# Redesigning a minibinder against the arginine repressor

The target was the arginine repressor from an Acidobacteriota bacterium.

Target sequence: MDKRERQRTILRLIQTERITSQERLRRKLDKQGFKVTQATLSRDLRELHVIKTATGEGAYKYTVMDQWMGLPIRQCEVSGNLLVVRTDAGMAAPVAYKIDELSIPGVLGTVAGEDTLLVVVAEGYDARGVRRELWNRAGETET

Starting binder sequence: PSPPVILFEALLKYADKMSLDEFFYTYSEIKDYVIEEYGEEAYIEALKELAPKFSEFFGKIFQ

All structures and outcomes described here were computed predictions, and none was measured.

## The surface from target D88 to P94

Round 1 made E29L, K48R and F58M in the starting binder, the first reference. When they were modeled, the complex was strongly destabilized. Binder F58 had rested on target A93 and P94, K48 had grazed target A89, and E29 had no lasting partner. The variant could not be placed reliably, so the cause remained unclear.

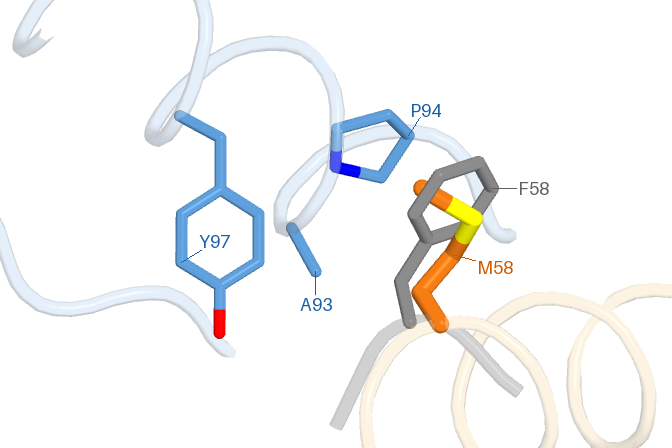
F58M overlaid on the earlier pose near target A93, P94 and Y97, with the old side chain gray, the new one orange and target residues blue. The close-ups each come from a single predicted structure, whose polar contacts are dashed; a bond that most other predictions lack is treated as absent in the text.

In round 2, predicted engagement of the target by the Y43F variant intensified. Removing the hydroxyl cost a hydrogen bond to target D88 and left the ring only brushing that residue and target R74. However, the binder shifted, bringing its Y27 against target D88 and its L47 against target A89. This packing may have outweighed the lost bond. The variant became the reference.

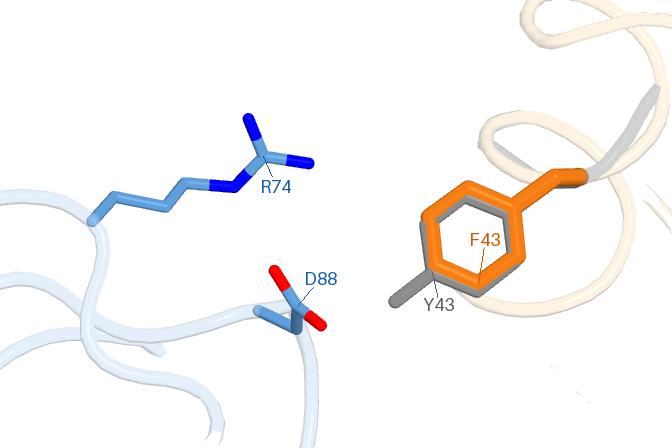
Y43F beside target R74 and D88, with the old binder overlaid on the new pose.

Round 3 tried Y27W, S28H and S55M; binding dropped sharply, per the model. Binder Y27 had hydrogen-bonded to target D88 and lain against P72 and M91, whereas the serines had made little or no contact. All the replacements were larger, but without a dependable structure none could be singled out.

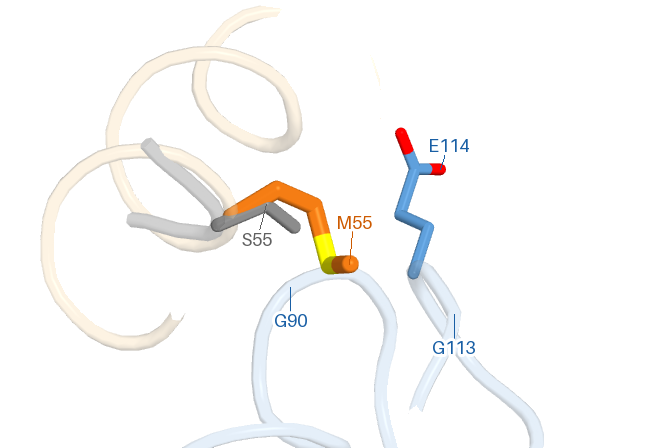
S55M overlaid on the earlier pose near target G90, G113 and E114.

## The loops at target A89 and E114

Round 4 introduced A51K, and predicted affinity seemed lower than that of the reference. The alanine had fitted against target A89 and E114, and the lysine added salt bridges to target E114 and D115. Despite some new packing farther along helix 3, binder L47 lost its hold on target A89, and binder F54 on target G90. A long side chain here probably disturbed its neighbors more than the charge pairing repaid.

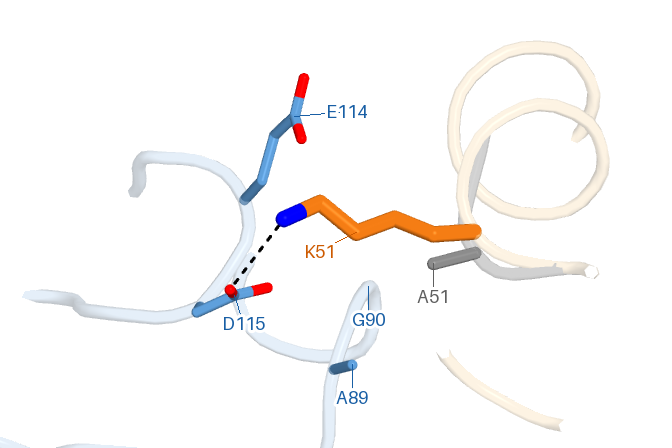
A51K among target A89, G90, E114 and D115.

Round 5 combined T26A, E29N, L47A and A51S, which, per the model, probably impaired recognition of the target. Binder S51 gained hydrogen bonds to target E114 and the G90 backbone, while shortening binder L47 gave up most of its contact with target D88 and A89. Binder positions 26 and 29 had scarcely participated. The whole binder also moved, and the contacts did not identify a single cause.

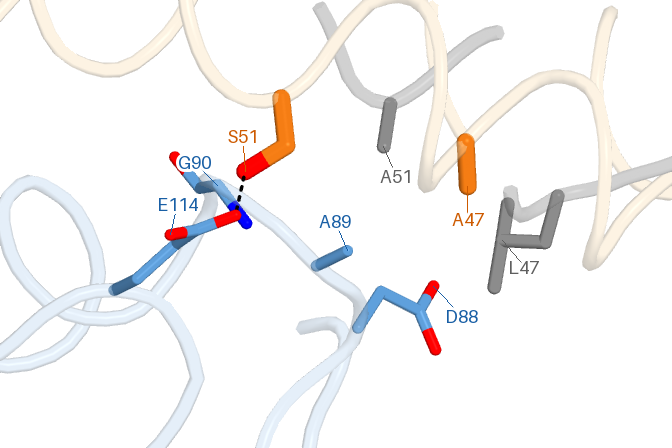
A51S and L47A beside target D88, A89, G90 and E114.

## The region of target I51, M65 and P72

In round 6, the combination of Y27W, D32M and I44D was predicted to be affinity-enhancing. In a shifted pose, binder W27 left target P72 but kept the packing with M91 and the hydrogen bond to D88, which an indole can donate as a phenol does. Binder positions 32 and 44 had been idle. Now M32 lay across target H49, I51 and M65, a largely nonpolar patch suited to methionine, and D44 formed a salt bridge with target R74. Any of these could have helped, and all three entered the reference.

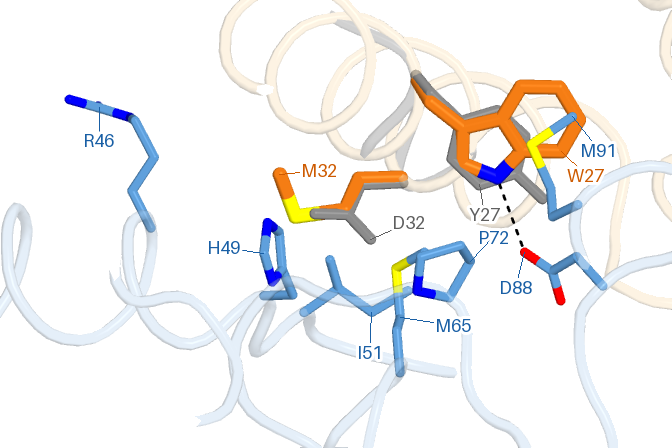
Y27W and D32M with target H49, I51, M65, P72, D88 and M91.

When S28H, M32Q and F62L were modeled in round 7, the complex was about as stable as before. Binder H28 reached target M65 and P72 and bonded to the backbone of G70, which the serine had only skimmed. Binder Q32 left the methionine's patch for target T53, while L62 kept the phenylalanine's partners, target A93, P94 and Y97. Gains and losses may have canceled, and the reference was retained.

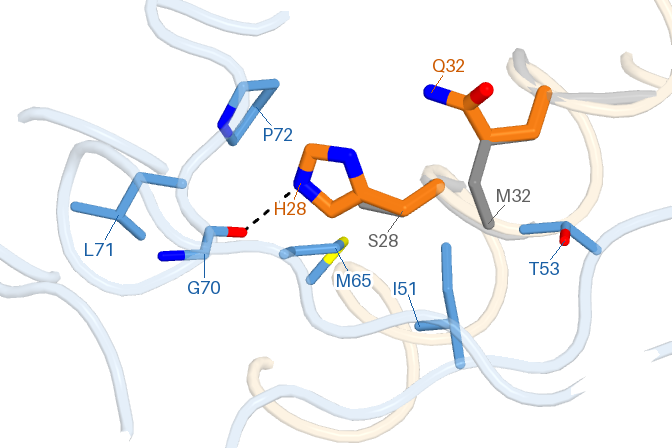
S28H and M32Q near target I51, T53, M65, G70 and P72.

## The target helix at M91 and its neighboring loops

Round 8 brought F23I, S28N, A51E and F54Y, and predicted engagement waned greatly. Binder F23 and F54 had both leaned on target M91, while S28 made only glancing contacts. No trustworthy structure emerged. Plausibly, a glutamate at binder position 51 was crowded and repelled by target E114, or the aromatic cover over target M91 suffered.

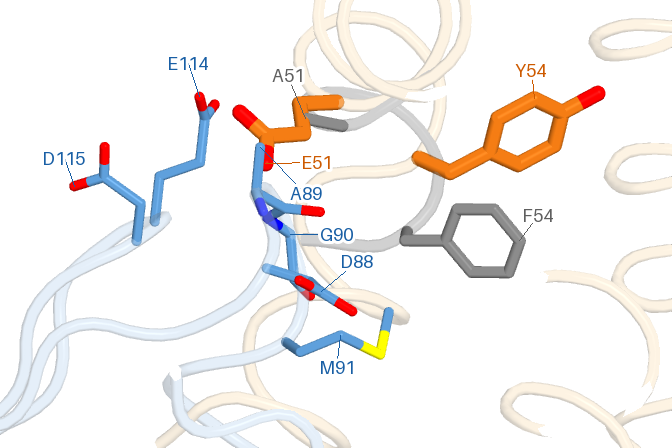
A51E and F54Y overlaid on the earlier pose near target A89, G90, M91 and E114.

Round 9 tried L47M, S55W and F62L; modeled binding fell steeply. Binder M47 kept target A89 but lost D88, and binder L62 lost target A93. Where serine had made scant contact, binder W55 lay against target G113 and E114 and bonded to the G113 backbone. These modest changes did not explain so large a decline.

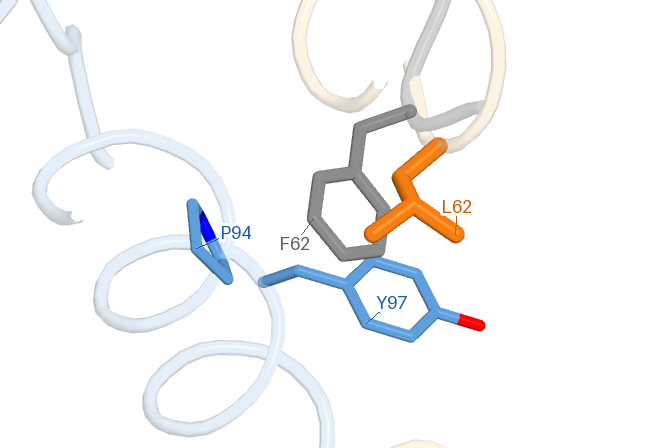
F62L against target P94 and Y97.

With E29A, K31A, F43I and P52G in round 10, computed affinity appeared far lower than that of the reference. Binder K31 had formed salt bridges with target D66 and D88, and binder F43 had also rested on that D88. No reliable placement was found. Losing the positive charge was a likely contributor, although glycine could also have loosened helix 3.

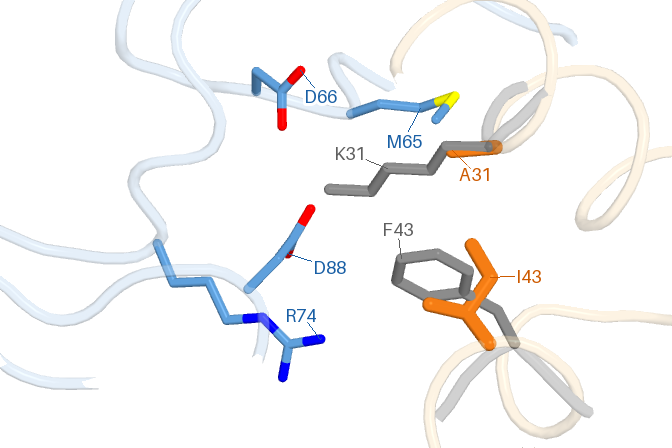
K31A and F43I overlaid on the earlier pose near target M65, D66, R74 and D88.

## The patch at target L71, P72 and V95

Round 11 made F24L, S28H, A51S and F62L, which the model suggested probably weakened recognition. Binder F24 had spanned target L71, P72, P94, V95 and K98, but leucine reached only K98. The binder shifted, separating its L47 from target A89 and its F54 from target M91. Binder H28 made little contact, L62 preserved the existing packing, and S51 bonded to target E114. The combined loss of nonpolar contact may have been responsible.

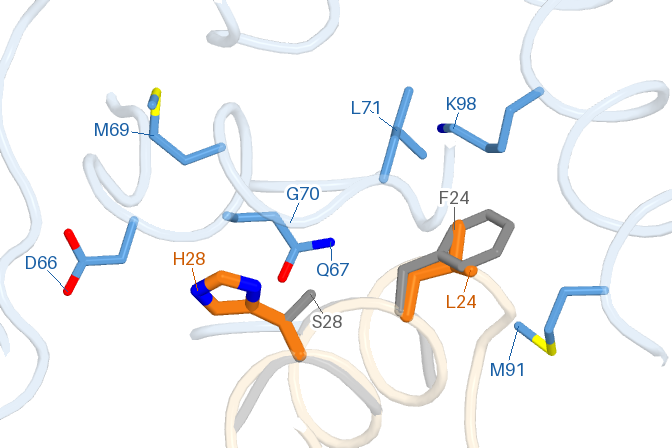
F24L and S28H near target D66, G70, L71, M91 and K98.

In round 12, the prediction for F24H, M32L and A51V was strongly affinity-reducing. With no credible pose, explanations could only be inferred. Histidine brought polarity to the nonpolar site of binder F24, leucine had less reach than methionine toward target I51 and M65, and branched valine may have crowded target A89 and E114.

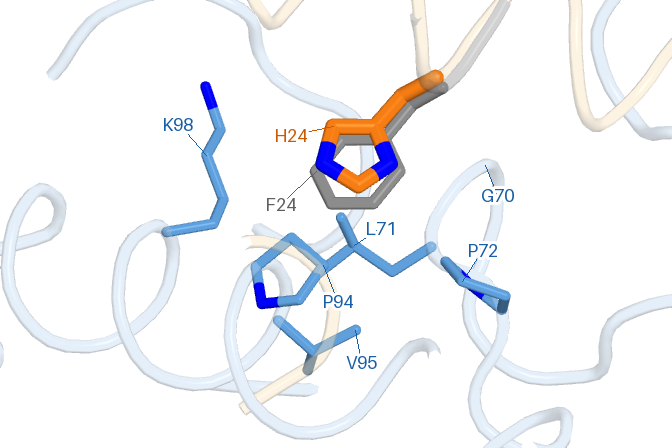
F24H overlaid on the earlier pose among target L71, P72, P94, V95 and K98.

## The nonpolar center and its charged rim

When F23D, E36M, L47F and F58R were modeled in round 13, the complex was severely destabilized. Binder F23 and F58 had covered target M91, with F58 extending to target P94, whereas binder E36 had merely brushed target K52. The variant's position was uncertain, but burying charges against methionine and proline would be expected to be costly.

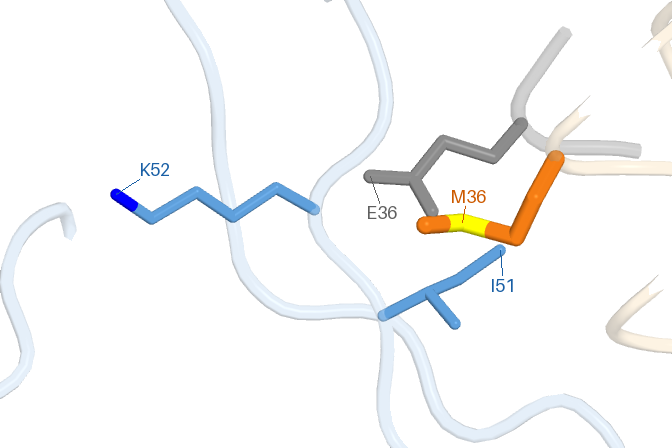
E36M overlaid on the earlier pose beside target I51 and K52.

In round 14, predicted engagement by the variant carrying D21N, K31Y and L47E waned sharply. The substitutions removed the charges that had paired binder D21 with target K98 and binder K31 with target D66 and D88. They also put an acid where leucine had touched target D88. Poorer charge matching was a reasonable inference, though no dependable structure supported it.

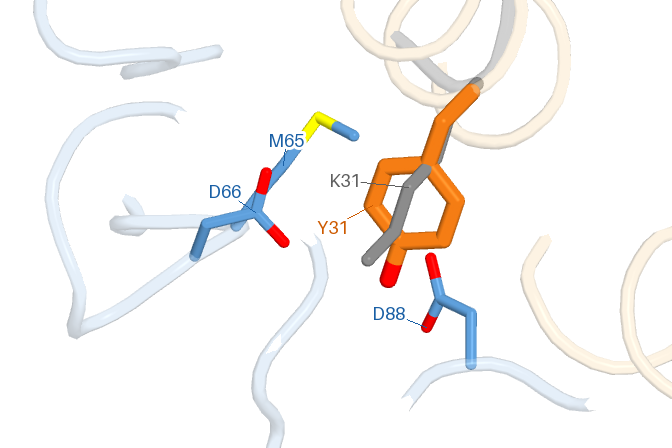
K31Y overlaid on the earlier pose near target M65, D66 and D88.

Round 15 tried F54Y, S55R and F62M; binding dropped, according to the model. Binder Y54 kept target M91 but lost G90, and binder M62 lost target A93. New salt bridges joined binder R55 to target E114 and binder E29 to target R46. As in round 4, added charge pairs did not ensure a gain.

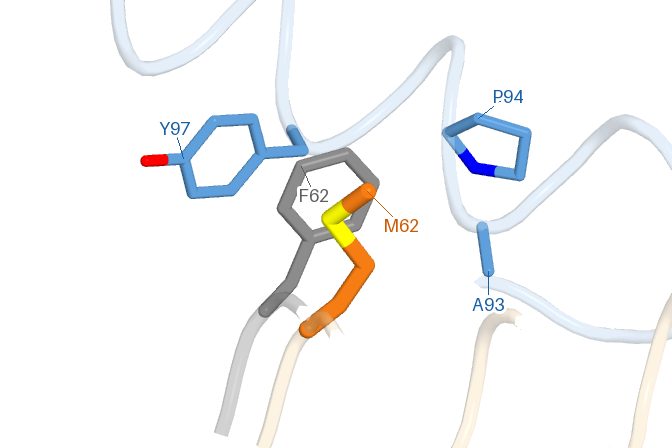
F62M beside target A93, P94 and Y97.

Round 16 combined F24W, M32G, I35L and L47E, and predicted affinity seemed far below that of the reference. The variant could not be positioned with confidence. Glycine removed the side chain that had covered target H49, I51 and M65, the last also a partner of binder I35. Tryptophan may have overfilled the site of binder F24, and glutamate again risked repulsion from target D88.

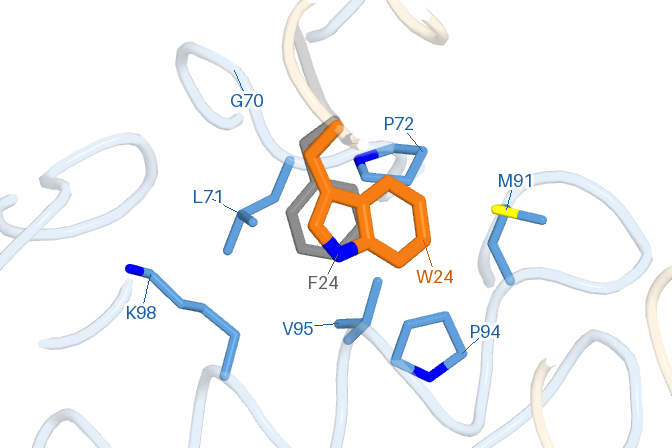
F24W overlaid on the earlier pose among target L71, P72, M91, P94 and V95.

## Contacts at target E114, D66 and P94

Round 17 introduced Y25E, L47A, A51S and S55M, which, per the model, probably enhanced recognition. Binder S51 added a hydrogen bond to target E114, and binder M55 settled against the same glutamate. Binder E25 only grazed target H49, A47 barely reached target A89, and F54 lost target G90. A better grip on target E114 may have outweighed the lost packing. L47A, A51S and S55M had each appeared in poorer variants, so their value could not be judged apart from their companions. All four substitutions entered the reference.

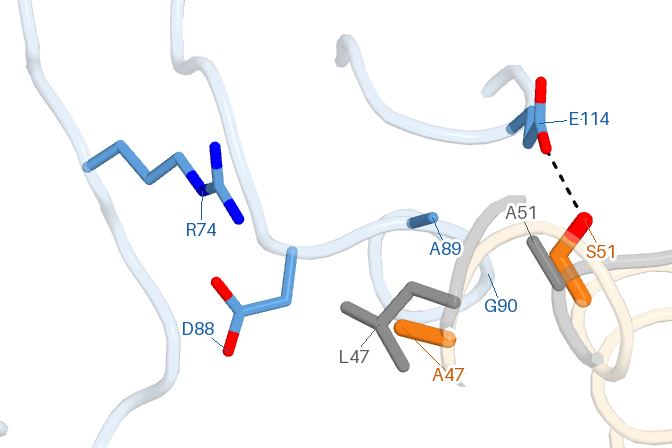
A51S and L47A with target R74, D88, A89, G90 and E114.

In round 18, S28H alone was predicted to be roughly affinity-neutral. The serine by now donated a hydrogen bond to target D66, which histidine touched only lightly. That bond apparently mattered little, and the reference stayed unchanged.

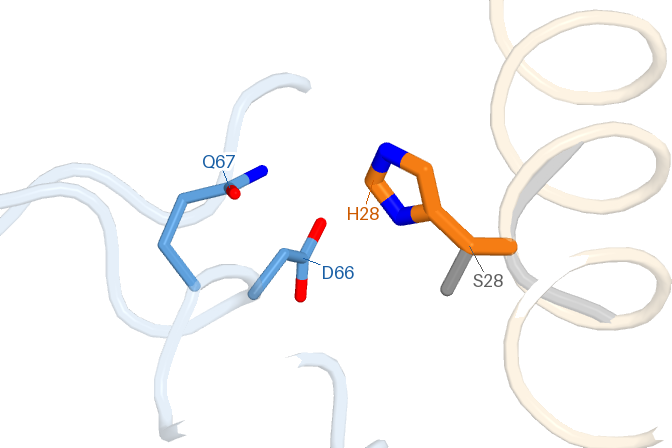
S28H beside target D66 and Q67.

When K13E, F23V and F24L were modeled in round 19, the stability of the complex was essentially unaffected. Binder position 13 remained outside the interface, while V23 and F54 both lost contact with target M91. Binder L24 kept target P72 and P94, gave up L71 and V95, and gained K98. The contacts did not explain this tolerance, and the substitutions were not carried forward.

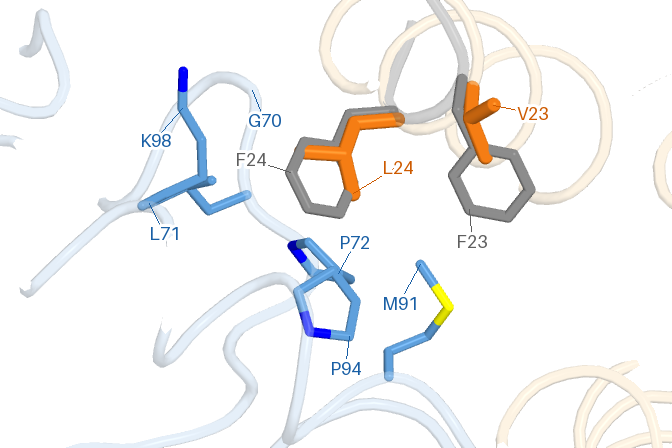
F24L and F23V near target L71, P72, M91, P94 and K98.

## What the target wants from a binder

The best design was that of round 17, carrying Y25E, Y27W, D32M, Y43F, I44D, L47A, A51S and S55M. It was predicted to bind far better than the starting binder, and its interface was modeled with confidence.

Final binder sequence: PSPPVILFEALLKYADKMSLDEFFETWSEIKMYVIEEYGEEAFDEAAKELSPKFMEFFGKIFQ

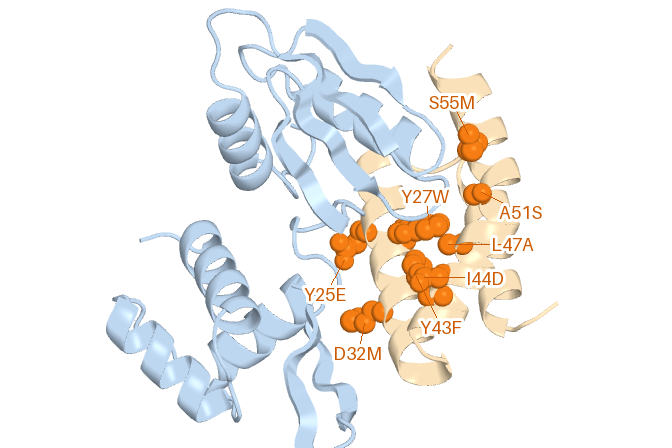
The whole final complex, with the target pale blue, the binder pale orange and side chains that differ from the start as orange spheres.

The predictions favored a nonpolar center, with binder F23, W27 and F54 around target M91, binder F24 on target L71, P72, P94 and V95, and binder L20, F58 and F62 along target A93, P94 and Y97. Smaller nonpolar residues were sometimes tolerated at binder positions 23, 24 and 62.

Around that center, they favored complementary partners: acids at binder positions 21 and 44 for target K98 and R74, a hydrogen-bonding aromatic at 27 and a lysine at 31 for target D88, and methionine at 32 for target H49, I51 and M65. Target E114 was best met by binder K48, a small residue at 51 and methionine at 55.

The predictions disfavored variants with charged or polar replacements in the center, anything larger than serine at binder position 51, an acid at 47, or no positive charge at 31. Most of these substitutions came in combination, so the warnings remained inferences. Only A51K was isolated, and it suggested that new salt bridges were worth less here than a close fit.